Target, a HigA family addiction module antidote protein from Thermodesulfobacteriota: MSKLKPITPGEILLEEFLKPMGLSQYRLAKEVGVPAQRISEIVAGKRSITADTDLRLCKFFGLSNGYWLRAQAAHDTEVAERKMGRVLTKIKPWTTVMAQQSAENDALDQRAS

Starting binder, a 63-residue minibinder: QLTEEEEREMRRLRRALEDYEFKDDDEDDDDDEDGESAEERWYRRLRRRYISFIKLRFLRSRQ

The site includes the target's N-terminal loop (S2, K3, L4, I7), a largely acidic helical stretch (E11, I12, E15, E16, F17) and a helical surface around Y67, R70 and A71. The binder's first helix lies against the loop, and its second reaches all three parts. Mutated residues always belong to the binder, and the residues they touch to the target. All structures and changes in binding here are computed predictions, with nothing measured.

## Variant 1

Problem: L17 touches target L4, Y50 touches L4 and I7, S52 hydrogen-bonds to E16, and F58 sits among I12, Y67, R70, A71 and A74. How does L17->I/Y50->R/S52->E/F58->L compare with the start?

Solution: It is predicted to be deleterious. No reliable bound structure emerges, though placing glutamate beside target E16 may contribute.

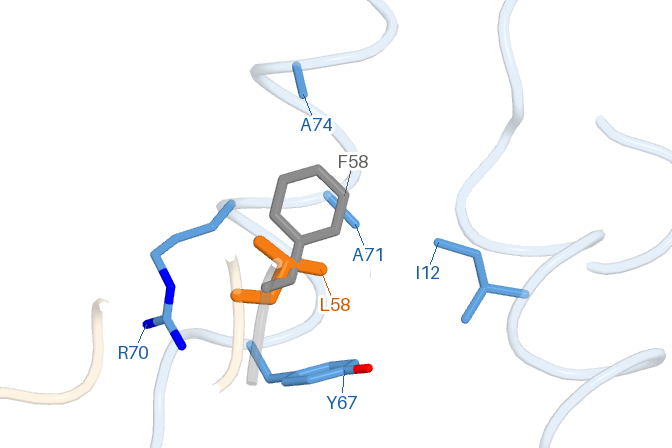
F58->L beside target I12, Y67, R70 and A71, with the old side chain gray, the new one orange and target residues blue. Each close-up shows one of several predicted models, with close polar atoms joined by dashes; the text counts only contacts that most of the models share.

## Variant 2

Problem: K55 lies against target E16 and F17, forms a salt bridge with E16, and hydrogen-bonds through its backbone to Y67. What does K55->R do?

Solution: The swap is predicted to be deleterious, and its contacts are uncertain. The charge is unchanged, so arginine's larger end group may fit poorly.

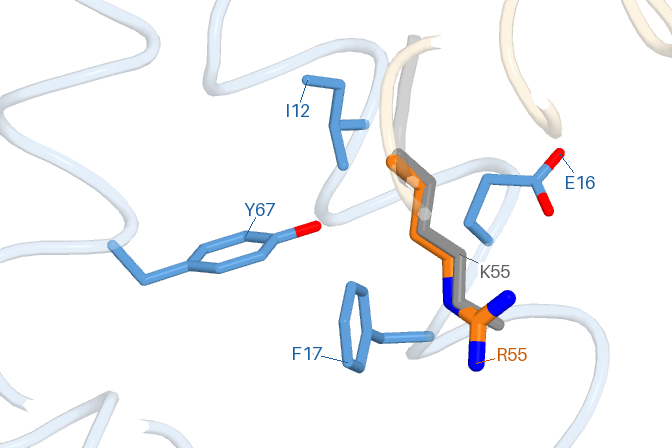
K55->R with target I12, E16, F17 and Y67.

## Variant 3

Problem: F22 touches target K3, and I51 touches I7, I12, E15 and E16. K55 pairs with E16, and F58 rests by Y67. How does F22->N/I51->T/K55->P/F58->L fare?

Solution: A deleterious effect is predicted. The binder cannot be placed with confidence, but lost hydrophobic surface and a proline within a helix are both plausible causes.

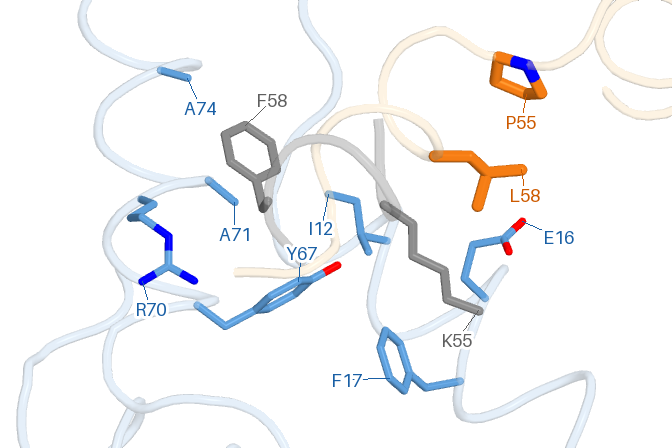
F58->L and K55->P laid onto the earlier design's pose, near target E16, F17, Y67 and R70.

## Variant 4

Problem: What happens with K55->P alone, at the lysine contacting target E16, F17 and Y67?

Solution: It is predicted to be deleterious, with no dependable pose. Proline cannot form the salt bridge and lacks a backbone amide hydrogen, so it probably also distorts the second helix.

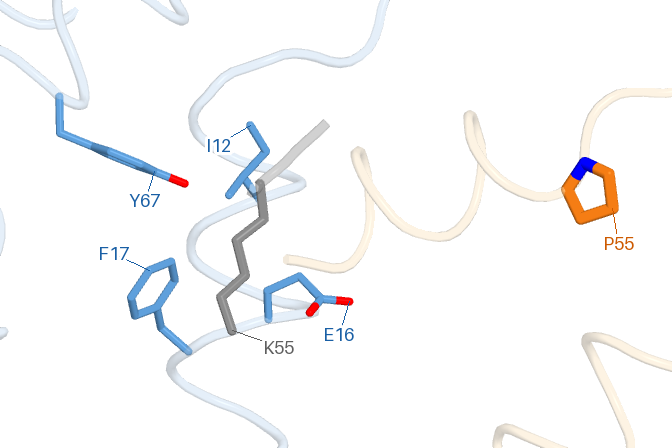
K55->P overlaid on the earlier design's pose, with target E16, F17 and Y67.

## Variant 5

Problem: K55->E reverses the charge of the lysine paired with target E16. What follows?

Solution: The reversal is predicted to be deleterious, so the start remains the running best. The new contacts are unclear, but repulsion from E16 is a reasonable inference.

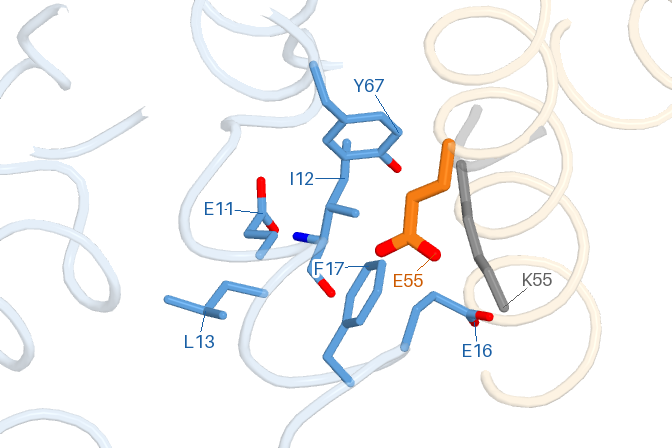
K55->E laid onto the earlier design's pose, with target E11, E16, F17 and Y67.

## Variant 6

Problem: S52, in the second helix, hydrogen-bonds to target E16. What is the effect of S52->H?

Solution: This mutation is predicted to be beneficial and enters the running best. H52 keeps the hydrogen bond and also rests against E16, suggesting that the ring adds contact surface that serine cannot offer.

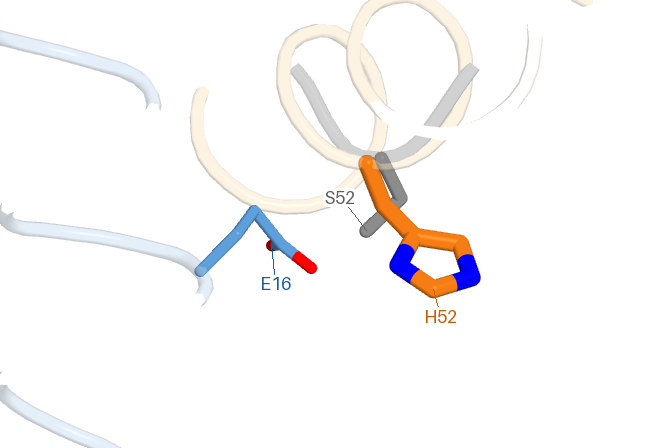
S52->H beside target E16.

## Variant 7

Problem: In the running best, R14 of the first helix touches target L4, forms a salt bridge with E78 and lies near the like-charged R82. How does R14->K fare?

Solution: It is predicted to be neutral and is not kept. K14 retains only the salt bridge. Losing the L4 contact may offset any relief from R82, or both may matter little.

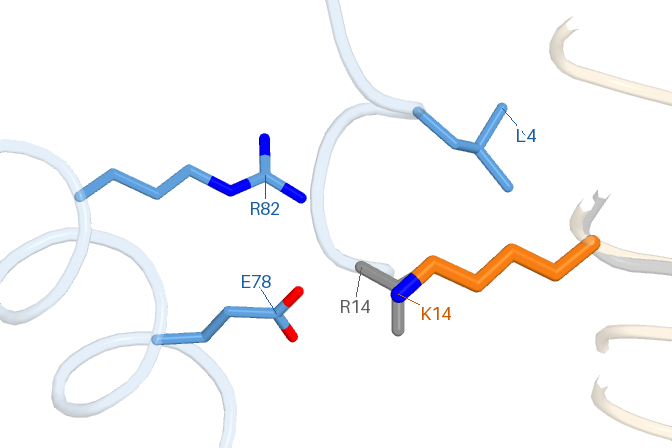
R14->K with target L4, E78 and R82.

## Variant 8

Problem: L17 touches target L4, F22 touches S2 and K3, Y50 covers L4 and I7, and S61 grazes R70. What does L17->F/F22->L/Y50->D/S61->M do?

Solution: The set is predicted to be strongly deleterious and yields no trustworthy pose. Trading an aromatic ring for a charge beside the nonpolar L4 and I7 is a likely cost, though it is not isolated.

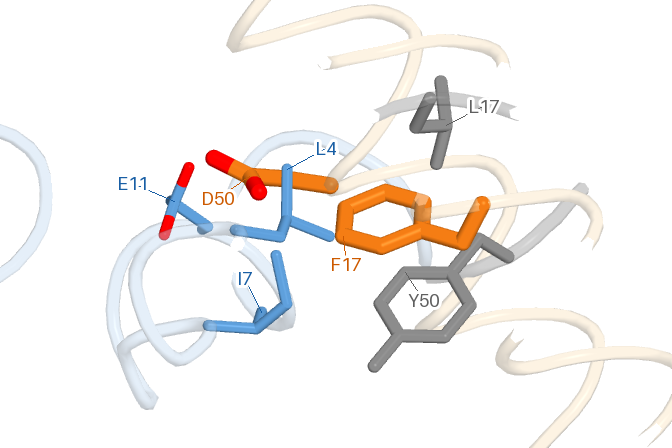
Y50->D and L17->F overlaid on the earlier design's pose, with target L4, I7 and E11.

## Variant 9

Problem: R47, in the second helix, forms a salt bridge with target E11. What comes of R47->V?

Solution: This single mutation is predicted to be strongly deleterious. The resulting structure is uncertain, but valine cannot pair with E11 and is a poorer helix former, and either could explain the loss.

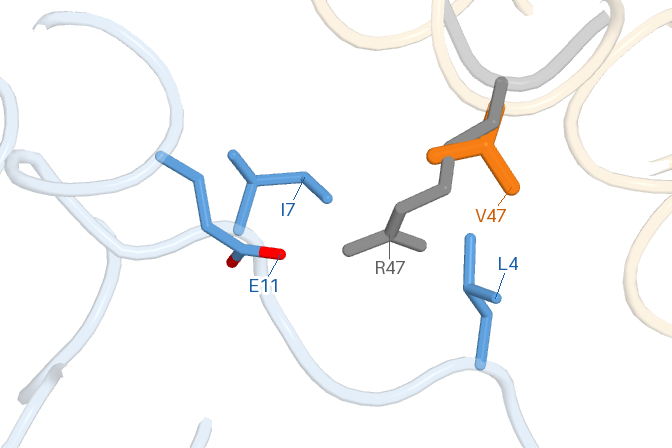
R47->V laid onto the earlier design's pose, with target L4, I7 and E11.

## Variant 10

Problem: E18 touches target K3 and L4 and hydrogen-bonds to the L4 backbone. Y50 covers L4 and I7, F58 sits by Y67 and A71, and R62 brushes R70. How does E18->T/Y50->R/F58->W/R62->Q compare?

Solution: The prediction is strongly deleterious, without a reliable pose. Tryptophan may be too bulky at 58, and arginine at 50 may suit its nonpolar neighbors poorly.

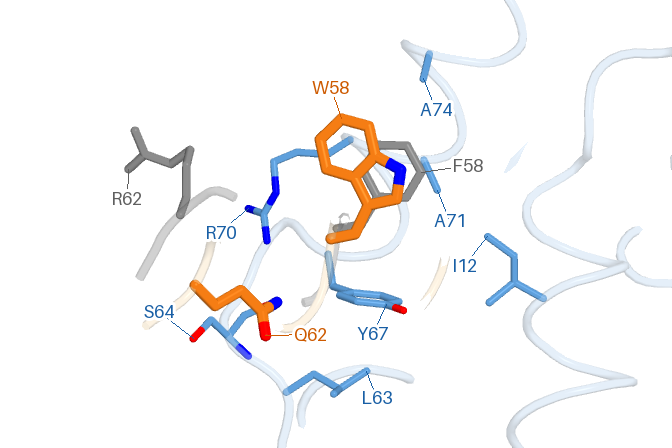
F58->W and R62->Q with target I12, S64, Y67, R70 and A71.

## Variant 11

Problem: R14 pairs with target E78, while L17, E18 and F22 line the target loop from S2 to L4. What does R14->Y/L17->F/E18->K/F22->L do?

Solution: Together these first-helix mutations are predicted to be strongly deleterious. Contacts cannot be assigned, but losing the E78 salt bridge and bringing lysine near target K3 could both hurt.

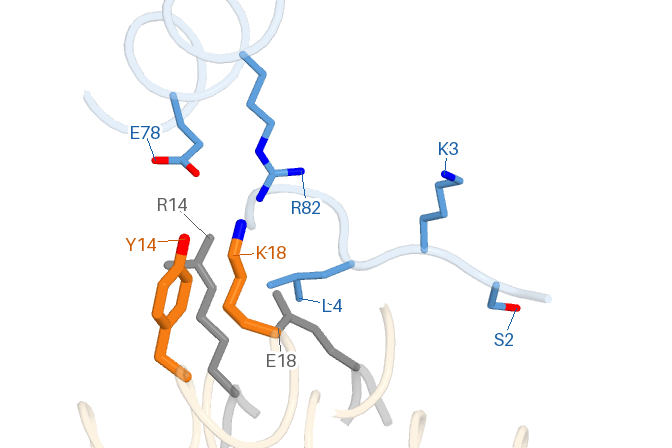
R14->Y and E18->K with target K3, L4, E78 and R82.

## Variant 12

Problem: K55 contacts target E16, F17 and Y67, and R62 only just reaches R70. What is the effect of K55->H/R62->G?

Solution: The pair is predicted to be beneficial, and both are carried forward. H55 gives up the salt bridge but lies against E16, F17 and Y67, hydrogen-bonding to Y67. The G62 backbone bonds to target S64.

Elsewhere, binder E21, R47 and R48 gain contacts with target L4, K5 and E15, respectively. Binder E18 loses its bond to L4, F22 its contact with S2, and I54 its contact with I12. A compact ring may suit the aromatic F17 and Y67, but neither mutation can be credited alone.

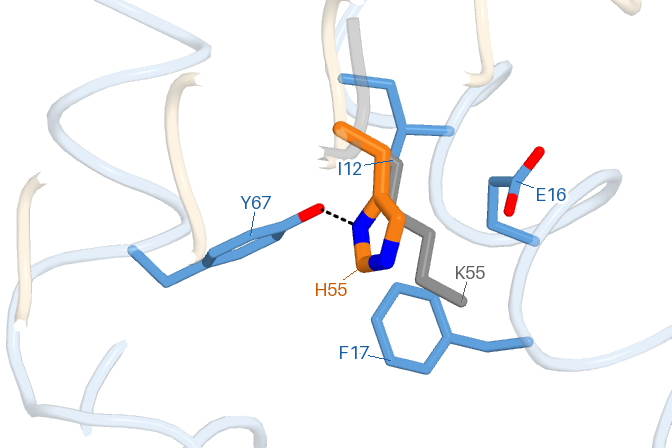
K55->H with target I12, E16, F17 and Y67.

## Variant 13

Problem: R14 still touches target L4 and pairs with E78 near R82. How does R14->K fare in this running best?

Solution: It is again predicted to be neutral, and arginine stays. K14 now only skims L4 and E78, suggesting that this salt bridge contributes little.

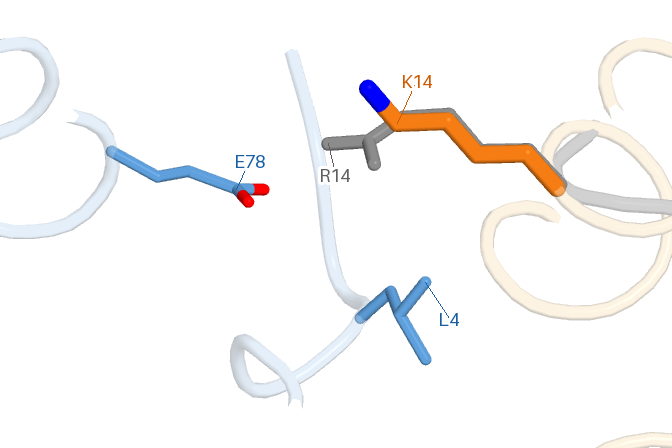
R14->K with target L4 and E78.

## Variant 14

Problem: F58 contacts target I12, Y67, R70, A71 and A74, and its backbone hydrogen-bonds to R70. What does F58->I do?

Solution: Isoleucine is predicted to be beneficial and joins the running best. It keeps the backbone bond and rests against Y67 and A71. The reduced contacts do not explain the gain, though a smaller side chain may fit more easily.

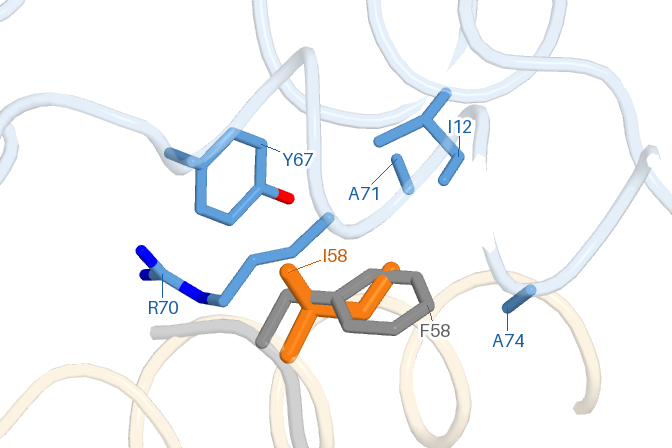
F58->I with target I12, Y67, R70, A71 and A74.

## Variant 15

Problem: R14 pairs with target E78, E18 touches K3 and L4 and again bonds to the L4 backbone, and E21 grazes that loop. H55 meets E16, F17 and Y67. What follows from R14->Q/E18->I/E21->F/H55->N?

Solution: A strongly deleterious effect is predicted. Q14 and I18 scarcely reach L4, while F21 touches K3. N55 contacts I12 and E16 and hydrogen-bonds to E16 and Y67, but no longer packs against the aromatic residues. That loss, or the looser hold on the loop, may outweigh the added bond.

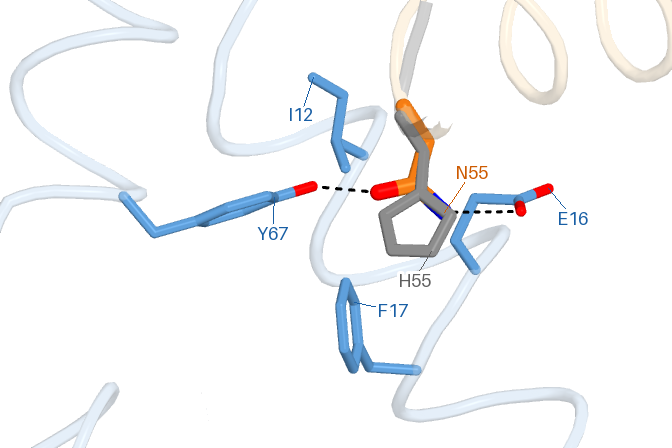
H55->N with target I12, E16, F17 and Y67.

## Variant 16

Problem: E21 grazes the target loop, R47 pairs with E11, I51 sits against I7, I12 and E15, and S61 hydrogen-bonds to R70. How does E21->F/R47->H/I51->K/S61->E compare?

Solution: It is predicted to be deleterious. F21 touches K3 and L4, H47 trades E11 for L4, E61 hardly meets R70, and binder E18 stops packing against L4. K51 forms salt bridges with E11 and E15 but leaves I12. The new charge pairs may not repay the losses at 47 and 51.

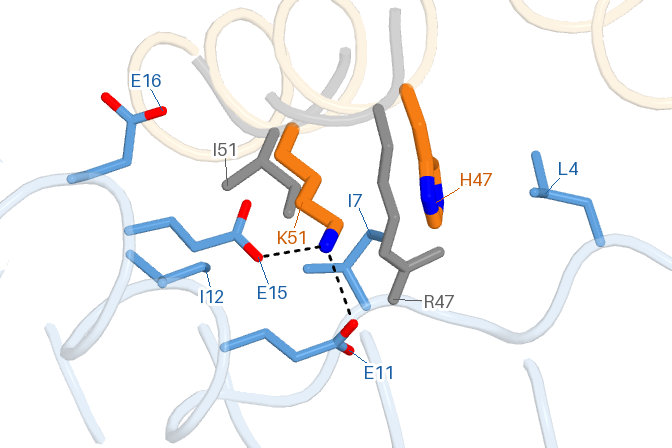
I51->K and R47->H with target L4, I7, E11, I12 and E15.

## Variant 17

Problem: I58 touches target Y67 and A71, and its backbone bonds to R70. What is the effect of I58->T?

Solution: The mutation is predicted to be neutral, so isoleucine remains. T58 keeps those contacts and also lies against R70. Both residues are beta-branched, so shape may count for more than hydrophobicity here.

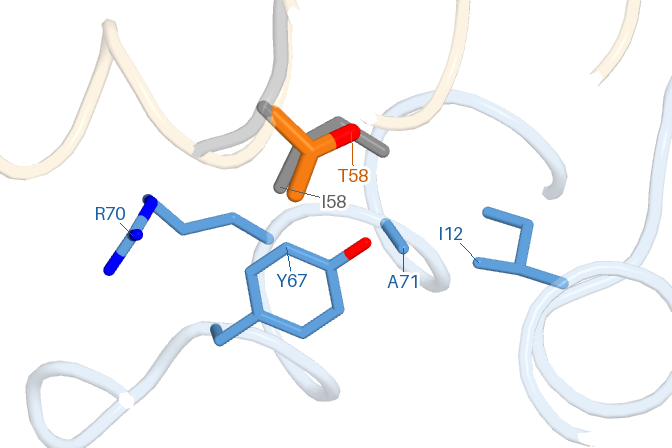
I58->T with target I12, Y67, R70 and A71.

## Variant 18

Problem: E21 brushes target K3, L4 and K5, and K23, in a binder loop, has no steady partner. R47 pairs with E11, and S61 bonds to R70. What does E21->L/K23->A/R47->K/S61->A do?

Solution: The combination is predicted to be beneficial and becomes the running best. L21 settles against K3 and L4, K47 preserves the salt bridge, A23 still lacks a partner, and A61 only grazes R70. Binder E18 gains a hydrogen bond to S2, and binder I54 a contact with I7. Better coverage of the target loop is a plausible reason, though no mutation is isolated.

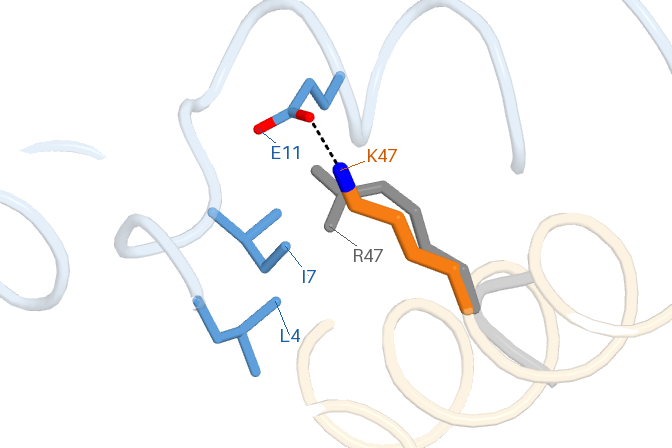
R47->K with target L4, I7 and E11.

## Variant 19

Problem: R14 pairs with target E78 near R82, and D25, in a binder loop, makes no lasting contact. How does R14->K/D25->E fare?

Solution: It is predicted to be neutral and is not adopted. K14 keeps the E78 pairing, and E25 touches target K3 and forms a salt bridge with it. A charge pair between two loops may add little because water competes for it.

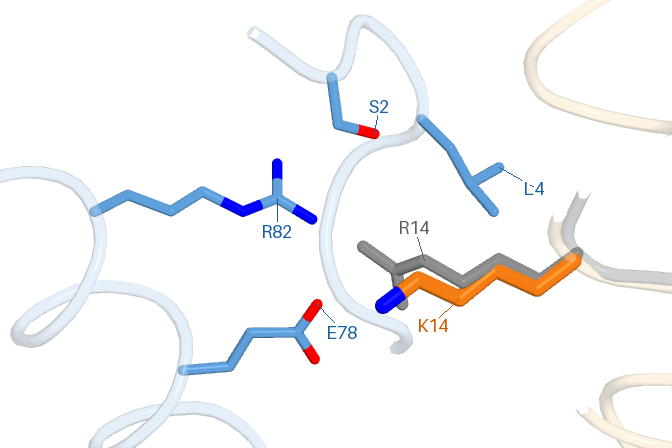
R14->K with target S2, L4, E78 and R82.

## What the target wants

The overall best is variant 18: QLTEEEEREMRRLRRALEDYLFADDDEDDDDDEDGESAEERWYRRLKRRYIHFIHLRILRAGQ

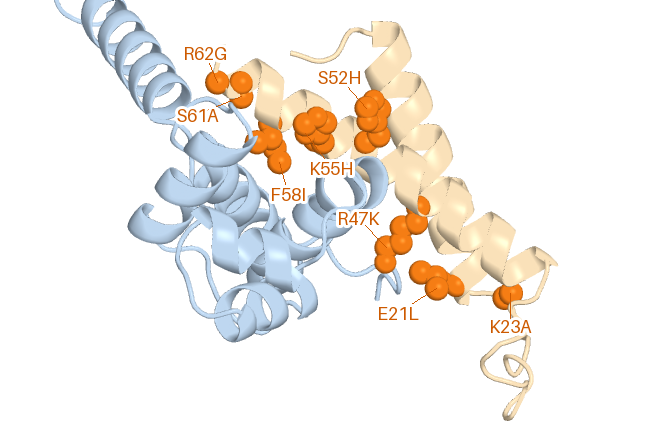
The whole final complex, with the target pale blue, the binder pale orange and side chains that differ from the start as orange spheres.

This design carries E21->L/K23->A/R47->K/S52->H/K55->H/F58->I/S61->A/R62->G. It is predicted to bind far better than the start, with a confidently modelled interface.

On the binder's second helix, the predictions favor lysine or arginine at 47 to pair with target E11, and histidine at 52 against E16. They favor a compact, beta-branched residue at 58, isoleucine or threonine, against Y67 and A71. Histidine at 55 appears to suit E16, F17 and Y67, although it arrives together with glycine at 62. Binder Y50, I51 and I54 cover the nonpolar patch of target L4, I7 and I12, but none is tested alone.

On the first helix, the favored design places hydrophobic L17, L21 and F22 against target K3 and L4, with E18 hydrogen-bonding to S2. Position 14 accepts arginine or lysine.

The predictions disfavor valine at 47 and arginine, glutamate or proline at 55. With less certainty, since the mutations come in groups, they also argue against charges at 50 or 51, tryptophan at 58 and replacing binder E18. An added salt bridge does not by itself ensure better predicted binding.